Biochemist: The target is an RNA-binding S4 domain-containing protein from Alphaproteobacteria: MADAPERIRIDKWLWHARFCKTRALAQELVSGKRVRVNGARIDKPGRAVGPGDVLTLRLGTDVRLVRVLDCGERRGPASEAQTLYEPLDPEP

The starting nanobody is: QLQLVESGGGLVQAGGSLRLSCTASGSAYDMGWFRQGPGKEREFVASIRLKNGNIYYADSVKGRFTISRDNAKNTLYLQMNSLKSEDTAVYYCAAVRIDSVGSASFHWGKGTRVTVSS

Structure prediction before any mutation:
């Protein structure tokens, strides 16, 4: 059973992937211009993202660079959330 | 100041093949291809992580497109087979670079146009 294209609102994805504890915090992060999608700063929490997109996330003092792998079906446990992205930050 | 220069775009008949190239002026952490069709948002096509060779494809191109890299020439390729009219787009090379102070940056090429005619 094939569904619609694999795109999801970025605020929902951030919540699915456990970068934000709540949808409201994800919306605040995006509206506060702390998120880039493929290098472009965005401010609309409903901006669509999907597999292959590269996100830059400013999380307090930390900056994370991740590639979306999957939109996810729900906000699951941490192990499931980690399957939704691949870190692009270099390893020591 | 990472520079990305694409080439290889052109006009091709449906069912045909075309190979795009992208030469980078320096090293990158991740490289890939995006495309923007008429009236559409720019979308992901394919990427390769240079350190471990991990490759990802958009579902719409799996089995038809192949991404590869020649590390010696610092060049990224996209082999496009079985082209369809919906593949008509400007194709952009993209790279992620981590600079010497640890900052991540995303870089775009200027694009190369691919037109698939019936």
């Amino acid at each position: 059973m094939a569904d619609a294209p694999e795109r999801i609102r970025i605020d929902k994805w951030l919540w699915h992937a456990r970068f934000c504890k709540t949808r409201a915090l994800a919306q605040e992060l995006v509206s506060g211009k702390r998120v880039r999608v493929n290098g472009a700063r965005i401010d609309k929490p409903g901006r669509a993202v999907g597999p292959g997109d590269v996100l830059t996330l400013r999380l307090g003092t930390d900056v994370r660079l991740v590639r979306v792998l999957d939109c996810g079906e729900r906000r699951g446990p941490a192990s499931e959330a980690q399957t939704l992205y691949e870190p692009l930050d270099p390893e020591p | 100041q990472l520079q990305l220069v694409e080439s290889g775009g052109g006009l091709v008949q449906a069912g045909g093949s075309l190979r795009l190239s992208c030469t980078a002026s320096g090293s990158a952490y991740d490289m890939g291809w995006f495309r923007q069709g008429p009236g559409k948002e720019r979308e992901f096509v394919a990427s390769i992580r240079l350190k471990n060779g991990n490759i990802y494809y958009a579902d719409s191109v799996k089995g038809r497109f192949t991404i590869s890299r020649d590390n010696a020439k610092n060049t990224l390729y996209l082999q496009m087979n079985s082209l369809k009219s919906e593949d008509t787009a400007v194709y952009y090379c993209a790279a992620v670079r981590i600079d010497s102070v640890g900052s991540a940056s995303f870089h775009w090429g200027k694009g190369t146009r691919v037109t698939v005619s019936s």

All structures and outcomes here are computed, not measured.

With each chain numbered sequentially, is the binder variant with p.Asn52Tyr, p.Tyr56Gln and p.Ala104Glu predicted to bind more tightly?

Structural biologist: Asn52 grazes target Glu86, Tyr56 hydrogen-bonds to it while lying against target Arg67 and Leu69, and Ala104 touches target Leu65. Predicted binding is weaker, with no reliable pose. Placing a charge beside leucine may contribute.

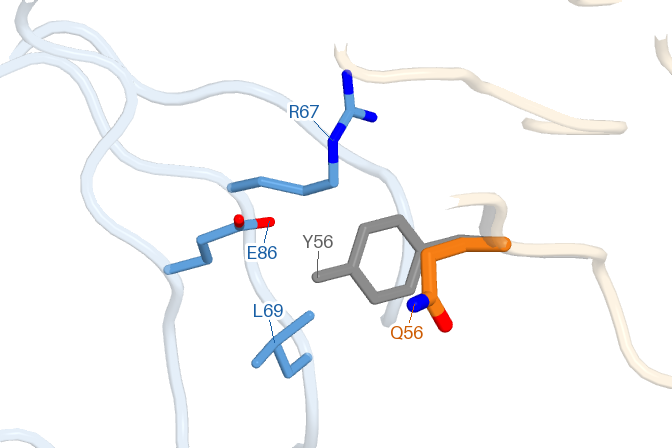
Binder p.Tyr56Gln near target Arg67, Leu69 and Glu86, with the old side chain gray, the new orange and target residues blue. Throughout, dashed lines are the polar contacts of just the one model drawn; some don't hold up in repeat predictions, and the text doesn't count them.

Biochemist: Are p.Asp30Ser and p.Phe106Val harmful or helpful?

Structural biologist: Asp30 forms a salt bridge with target Arg67, and Phe106 covers target Asn38, Gly39 and Val54. The pair is predicted to be harmful. The pose is uncertain, but serine lacks the charge and valine the reach those contacts probably need.

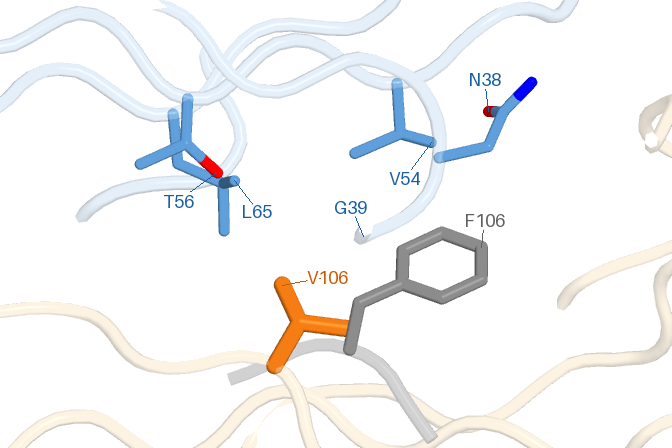
Binder p.Phe106Val near target Asn38, Gly39 and Val54.

Biochemist: Are p.Arg49Gly and p.Asn52Thr expected to make a weaker or stronger partner?

Structural biologist: Arg49 forms a salt bridge with target Glu86, which Asn52 only brushes. Stronger, the predictions suggest, so this becomes the best design so far. Gly49 has no lasting contact, but Thr52 hydrogen-bonds to Glu86. Binder Asp30 and Ile98 gain contacts with target Leu88 and Asp89, respectively, and binder Asp59 no longer sits near the like-charged target Glu6. Removing the bulky arginine may let its neighbors settle better.

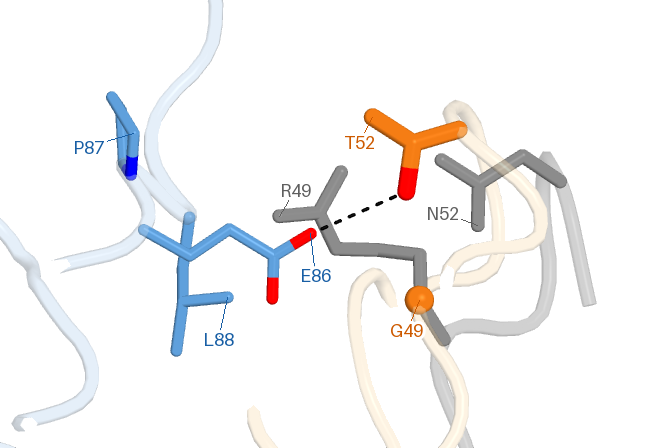
Binder p.Arg49Gly and p.Asn52Thr near target Glu86, Pro87 and Leu88.

Biochemist: Does adding p.Tyr29Asp, p.Val96Asp and p.Ile98Gly tighten predicted binding?

Structural biologist: Tyr29 skims target Leu88 and Pro90, Val96 meets target Val54 and Leu65, and Ile98 rests on target Leu65, Asp89 and Pro90. No; computed binding is far weaker, without a dependable pose. Two carboxylates and a glycine probably suit this largely hydrophobic surface poorly.

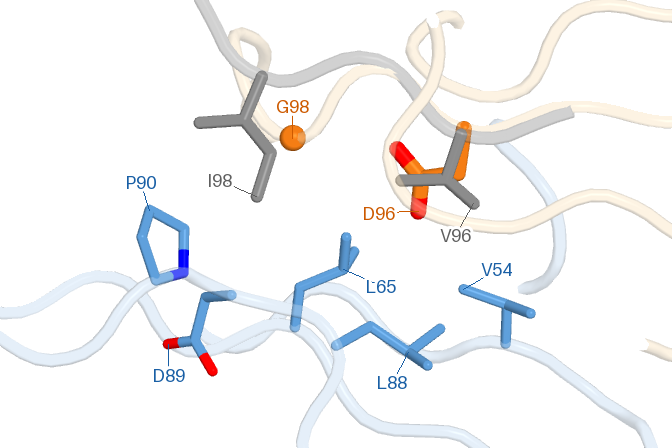
Binder p.Val96Asp and p.Ile98Gly near target Val54, Leu65 and Pro90.

Biochemist: Do p.Asp30Val and p.Ala104Ile hurt or help?

Structural biologist: Asp30 pairs with target Arg67, touches target Leu88 and lies near the like-charged target Glu86; Ala104 contacts target Leu65. The replacements are predicted to hurt badly, leaving the pose unresolved. Losing the salt bridge may outweigh any relief from repulsion, or isoleucine may crowd its site.

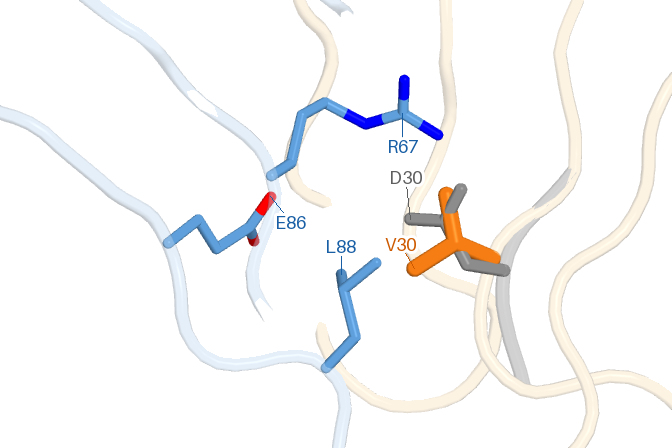
Binder p.Asp30Val near target Arg67, Glu86 and Leu88.

Biochemist: Is the variant with p.Asn54Gly and p.Phe106Met modelled as a weaker or stronger partner?

Structural biologist: Asn54 hydrogen-bonds to target Glu86, while Phe106 lies over target Asn38, Gly39 and Val54. Much weaker, by prediction, and it cannot be placed confidently. Glycine removes a hydrogen-bonding side chain and methionine trades a flat ring for a flexible chain; either could matter.

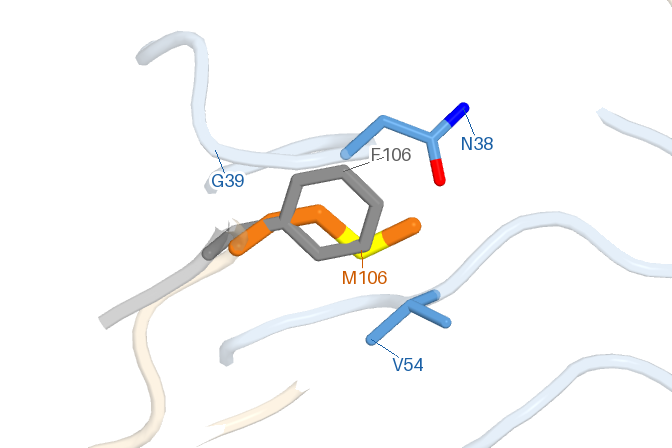
Binder p.Phe106Met near target Asn38, Gly39 and Val54.

Biochemist: Is computed binding tighter with p.Asp30Ser, p.Leu50Val and p.Phe106Tyr?

Structural biologist: Asp30 holds target Arg67, Leu50 has no consistent contact, and Phe106 covers the patch around target Asn38. No; modelled binding is much weaker, with no trustworthy pose. The missing salt bridge is a plausible cause, though no replacement is isolated.

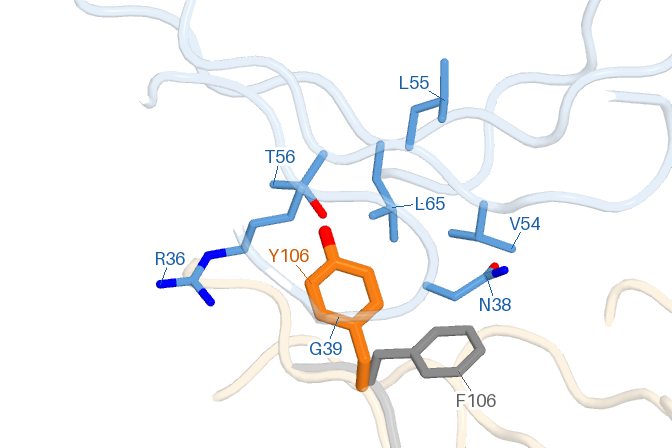
Binder p.Phe106Tyr near target Asn38, Gly39 and Val54.

Biochemist: Are p.Asp30Leu, p.Ser47Tyr and p.Tyr56Asp harmful or helpful?

Structural biologist: Asp30 and Ser47 engage target Arg67 by salt bridge and hydrogen bond, and Tyr56 leans on target Leu69 and Glu86. Very harmful, the prediction says. The geometry is unclear, but Arg67 presumably loses both polar partners, and the new aspartate may repel Glu86.

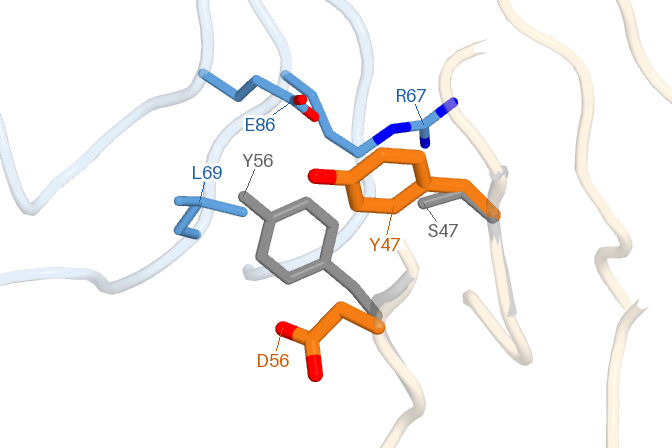
Binder p.Ser47Tyr and p.Tyr56Asp near target Arg67, Leu69 and Glu86.

Biochemist: Do p.Val96Ile and p.Phe106Val weaken or strengthen the predicted interaction?

Structural biologist: Val96 touches target Val54 and Leu65, and Phe106 touches target Asn38, Gly39 and Val54. The replacements are expected to weaken it greatly, and no clear pose emerges. Valine at binder position 106 again accompanies a loss, hinting that the ring matters.

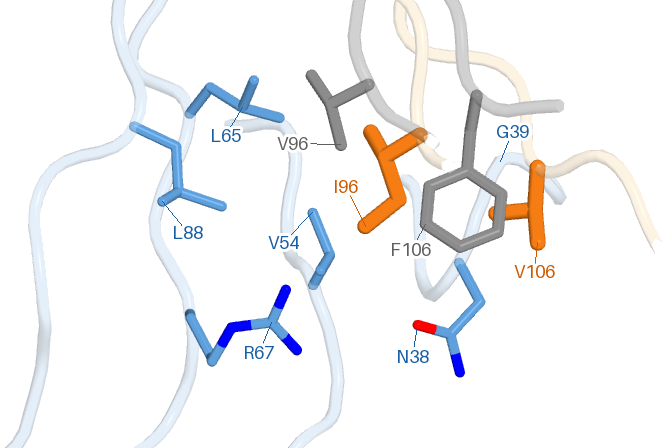
Binder p.Val96Ile and p.Phe106Val near target Asn38, Val54 and Leu65.

Biochemist: Is the variant with p.Val96Phe and p.Ile98His expected to bind more tightly?

Structural biologist: Both original residues contact target Leu65, with Val96 also reaching target Val54, and Ile98 target Asp89 and Pro90. No; predicted binding is far weaker and the placement doubtful. Phenylalanine may be too bulky here, or histidine too polar.

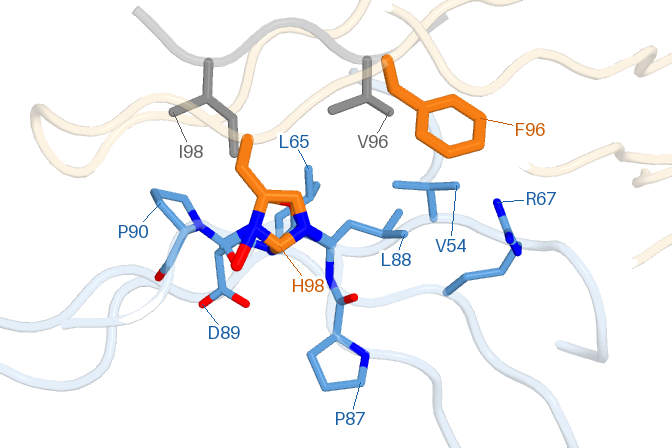
Binder p.Val96Phe and p.Ile98His near target Val54, Leu65 and Pro90.

Biochemist: Is combining p.Gly102Trp, p.Ala104Val and p.Phe106Tyr harmful or helpful?

Structural biologist: Gly102 has no stable contact, Ala104 meets target Leu65, and Phe106 covers target Asn38, Gly39 and Val54. Helpful, as modelled, making this the best design so far.

The pose shifts. Trp102 spreads over target Arg36, Thr56, Arg58 and Val63, with a backbone hydrogen bond to Arg36. Val104 meets target Asn38 and Val54, while Tyr106 touches Asn38 and hydrogen-bonds to the backbone of target Gly52. Binder Tyr29 and Val101 gain hydrogen bonds to target Asp89 and Thr56, respectively, although some packing elsewhere disappears. Broader coverage of the target's strands probably helps, but no single replacement can be credited.

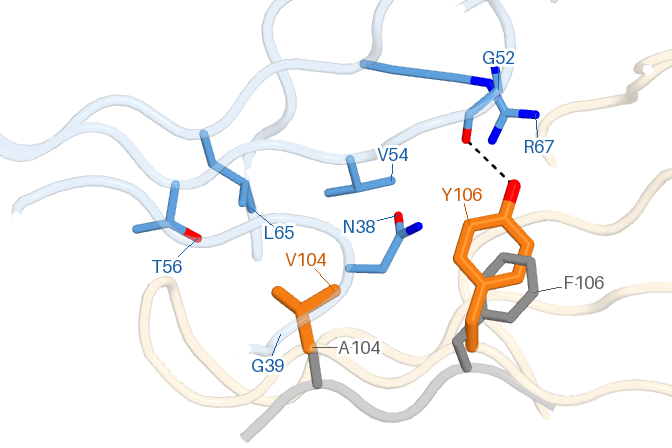
Binder p.Ala104Val and p.Phe106Tyr near target Asn38, Gly52 and Val54.

Biochemist: Is adding p.Asp30Ser and p.Asn54Lys expected to give a weaker or stronger partner?

Structural biologist: Asp30 still pairs with target Arg67, and Asn54 hydrogen-bonds to target Glu86. Far weaker, according to the prediction, with no convincing pose. Lysine could in principle attract Glu86, but apparently does not make up for what is removed.

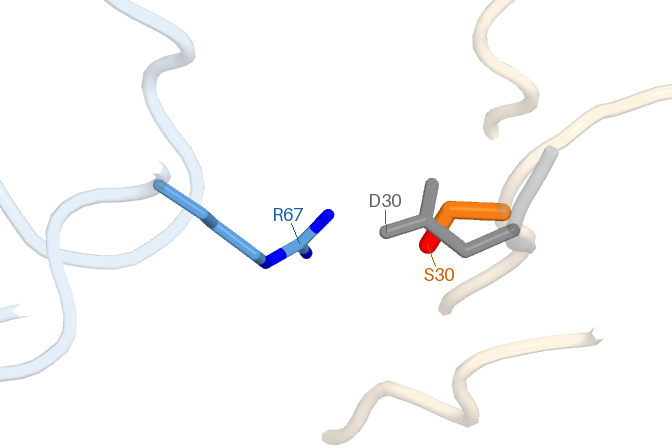
Binder p.Asp30Ser near target Arg67.

Biochemist: Do p.Val96Leu and p.Val101Leu tighten modelled binding?

Structural biologist: Val96 contacts target Val54; Val101 touches target Val63 and Pro90 and makes a backbone hydrogen bond to target Thr56. Yes, computed binding is tighter, and this becomes the best design so far. The leucines preserve those contacts, and Leu101 also reaches target Leu65. Binder Tyr29 gains target Pro92, binder Tyr106 gains target Val54, and binder Val104 trades target Asn38 for Leu65. Slightly longer aliphatic side chains plausibly fill the interface better.

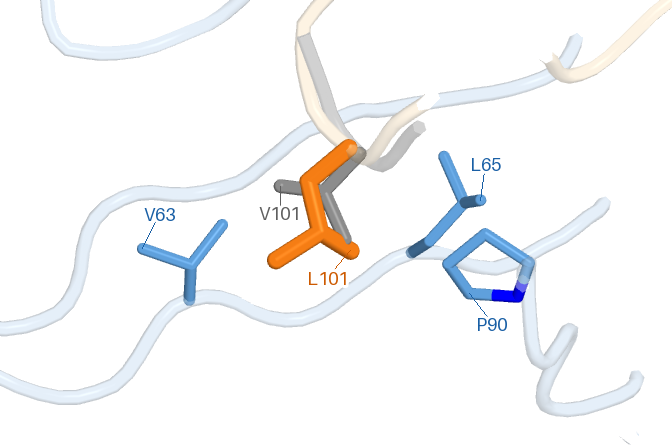
Binder p.Val101Leu near target Val63, Leu65 and Pro90.

Biochemist: Do p.Asp30Ser, p.Ser47Lys and p.Ile98Thr hurt or help?

Structural biologist: Asp30 bridges to target Arg67, which Ser47 now only grazes, and Ile98 nestles against target Leu65, Leu88 and Pro90. The predicted harm is large and the pose uncertain. Swapping negative for positive charge near Arg67 is probably unfavorable, and threonine offers less hydrophobic surface.

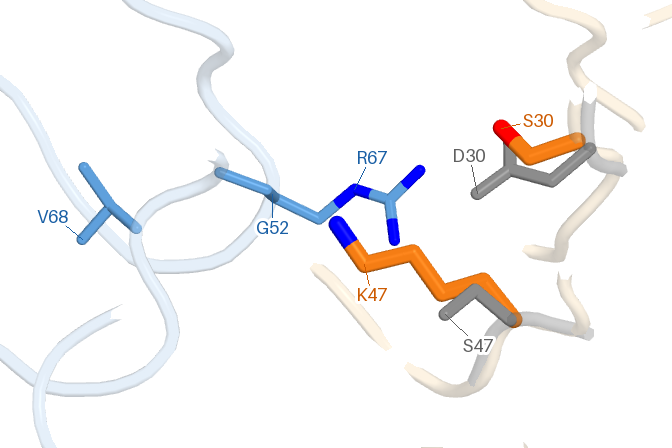
Binder p.Asp30Ser and p.Ser47Lys near target Gly52, Arg67 and Val68.

Biochemist: Is the variant with p.Asp30Ser, p.Leu50Val and p.Leu96Ile predicted to be a weaker or stronger partner?

Structural biologist: Asp30 pairs with target Arg67, Leu50 lacks a regular partner, and Leu96 rests on target Val54. Much weaker, as computed, with no settled pose. The lost salt bridge is again suspect, though isoleucine's branching near the backbone may also fit poorly.

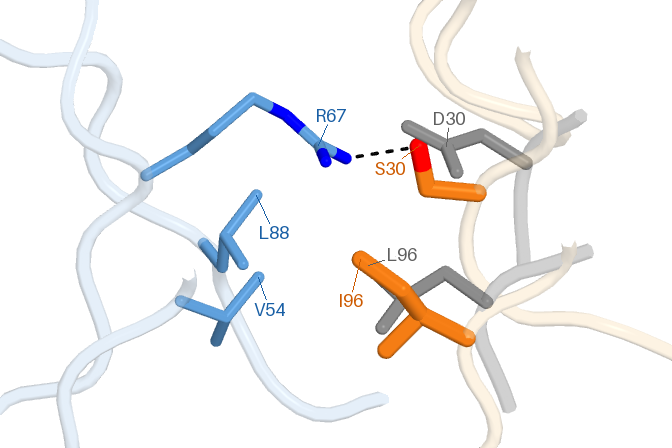
Binder p.Asp30Ser and p.Leu96Ile near target Val54, Arg67 and Leu88.

Biochemist: Is the variant with p.Tyr56Asn and p.Trp102Asp predicted to bind more tightly?

Structural biologist: Tyr56 lies against target Leu69 and Glu86; Trp102 covers target Arg36, Thr56 and Val63. No, predicted binding is essentially unchanged, so neither replacement is kept. Asn56 still touches Leu69 and hydrogen-bonds to Glu86, while Asp102 forms a salt bridge with target Arg58. These polar contacts may offset the loss of aromatic packing and of the backbone hydrogen bond to Arg36.

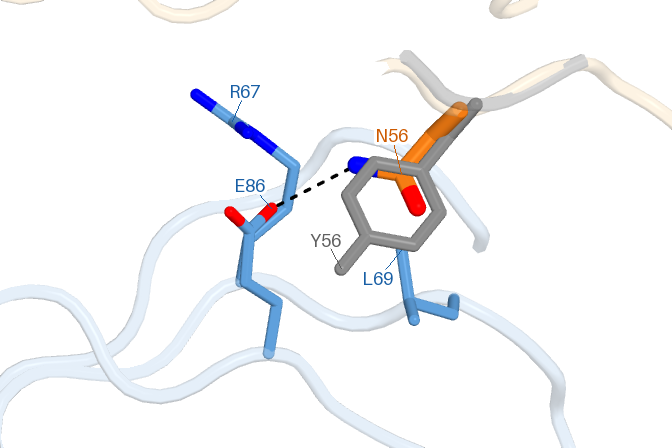
Binder p.Tyr56Asn near target Arg67, Leu69 and Glu86.

Biochemist: Which design is best overall?

Structural biologist: The one carrying p.Arg49Gly, p.Asn52Thr, p.Val96Leu, p.Val101Leu, p.Gly102Trp, p.Ala104Val and p.Phe106Tyr. It is predicted to bind far better than the start, with moderate confidence in its interface.

Its sequence is: QLQLVESGGGLVQAGGSLRLSCTASGSAYDMGWFRQGPGKEREFVASIGLKTGNIYYADSVKGRFTISRDNAKNTLYLQMNSLKSEDTAVYYCAALRIDSLWSVSYHWGKGTRVTVSS

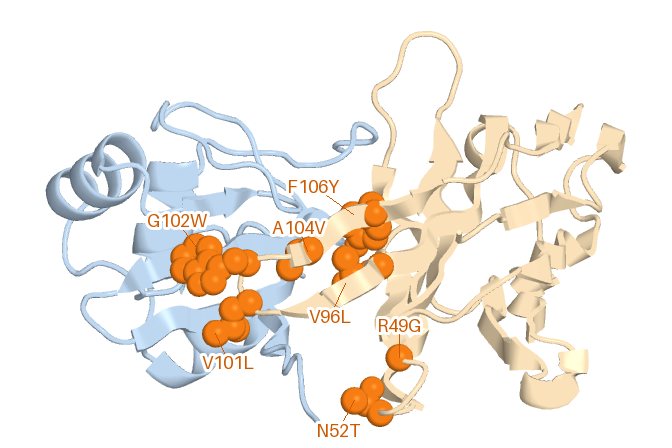
The final complex, with the target pale blue, the binder pale orange and side chains differing from the start as orange spheres.

Biochemist: What does this target want from a binder?

Structural biologist: The predictions favor aliphatic side chains at binder positions 96, 98, 101 and 104, covering target Val54, Val63, Leu65, Leu88 and Pro90. Around these they favor an aromatic residue at binder 106 beside target Asn38, binder Tyr29 reaching the backbone of target Asp89, and neutral hydrogen-bonding partners for target Glu86. They also favor binder Asp30 opposite target Arg67: every variant replacing it fares worse, though always alongside other replacements.

Binder positions 56 and 102 look more permissive, accepting either tyrosine with tryptophan or asparagine with aspartate. The predictions discourage removing the ring at 106, bringing positive charge near target Arg67, and putting charged, polar or aromatic side chains at binder 96 and 98, each inferred from combined replacements.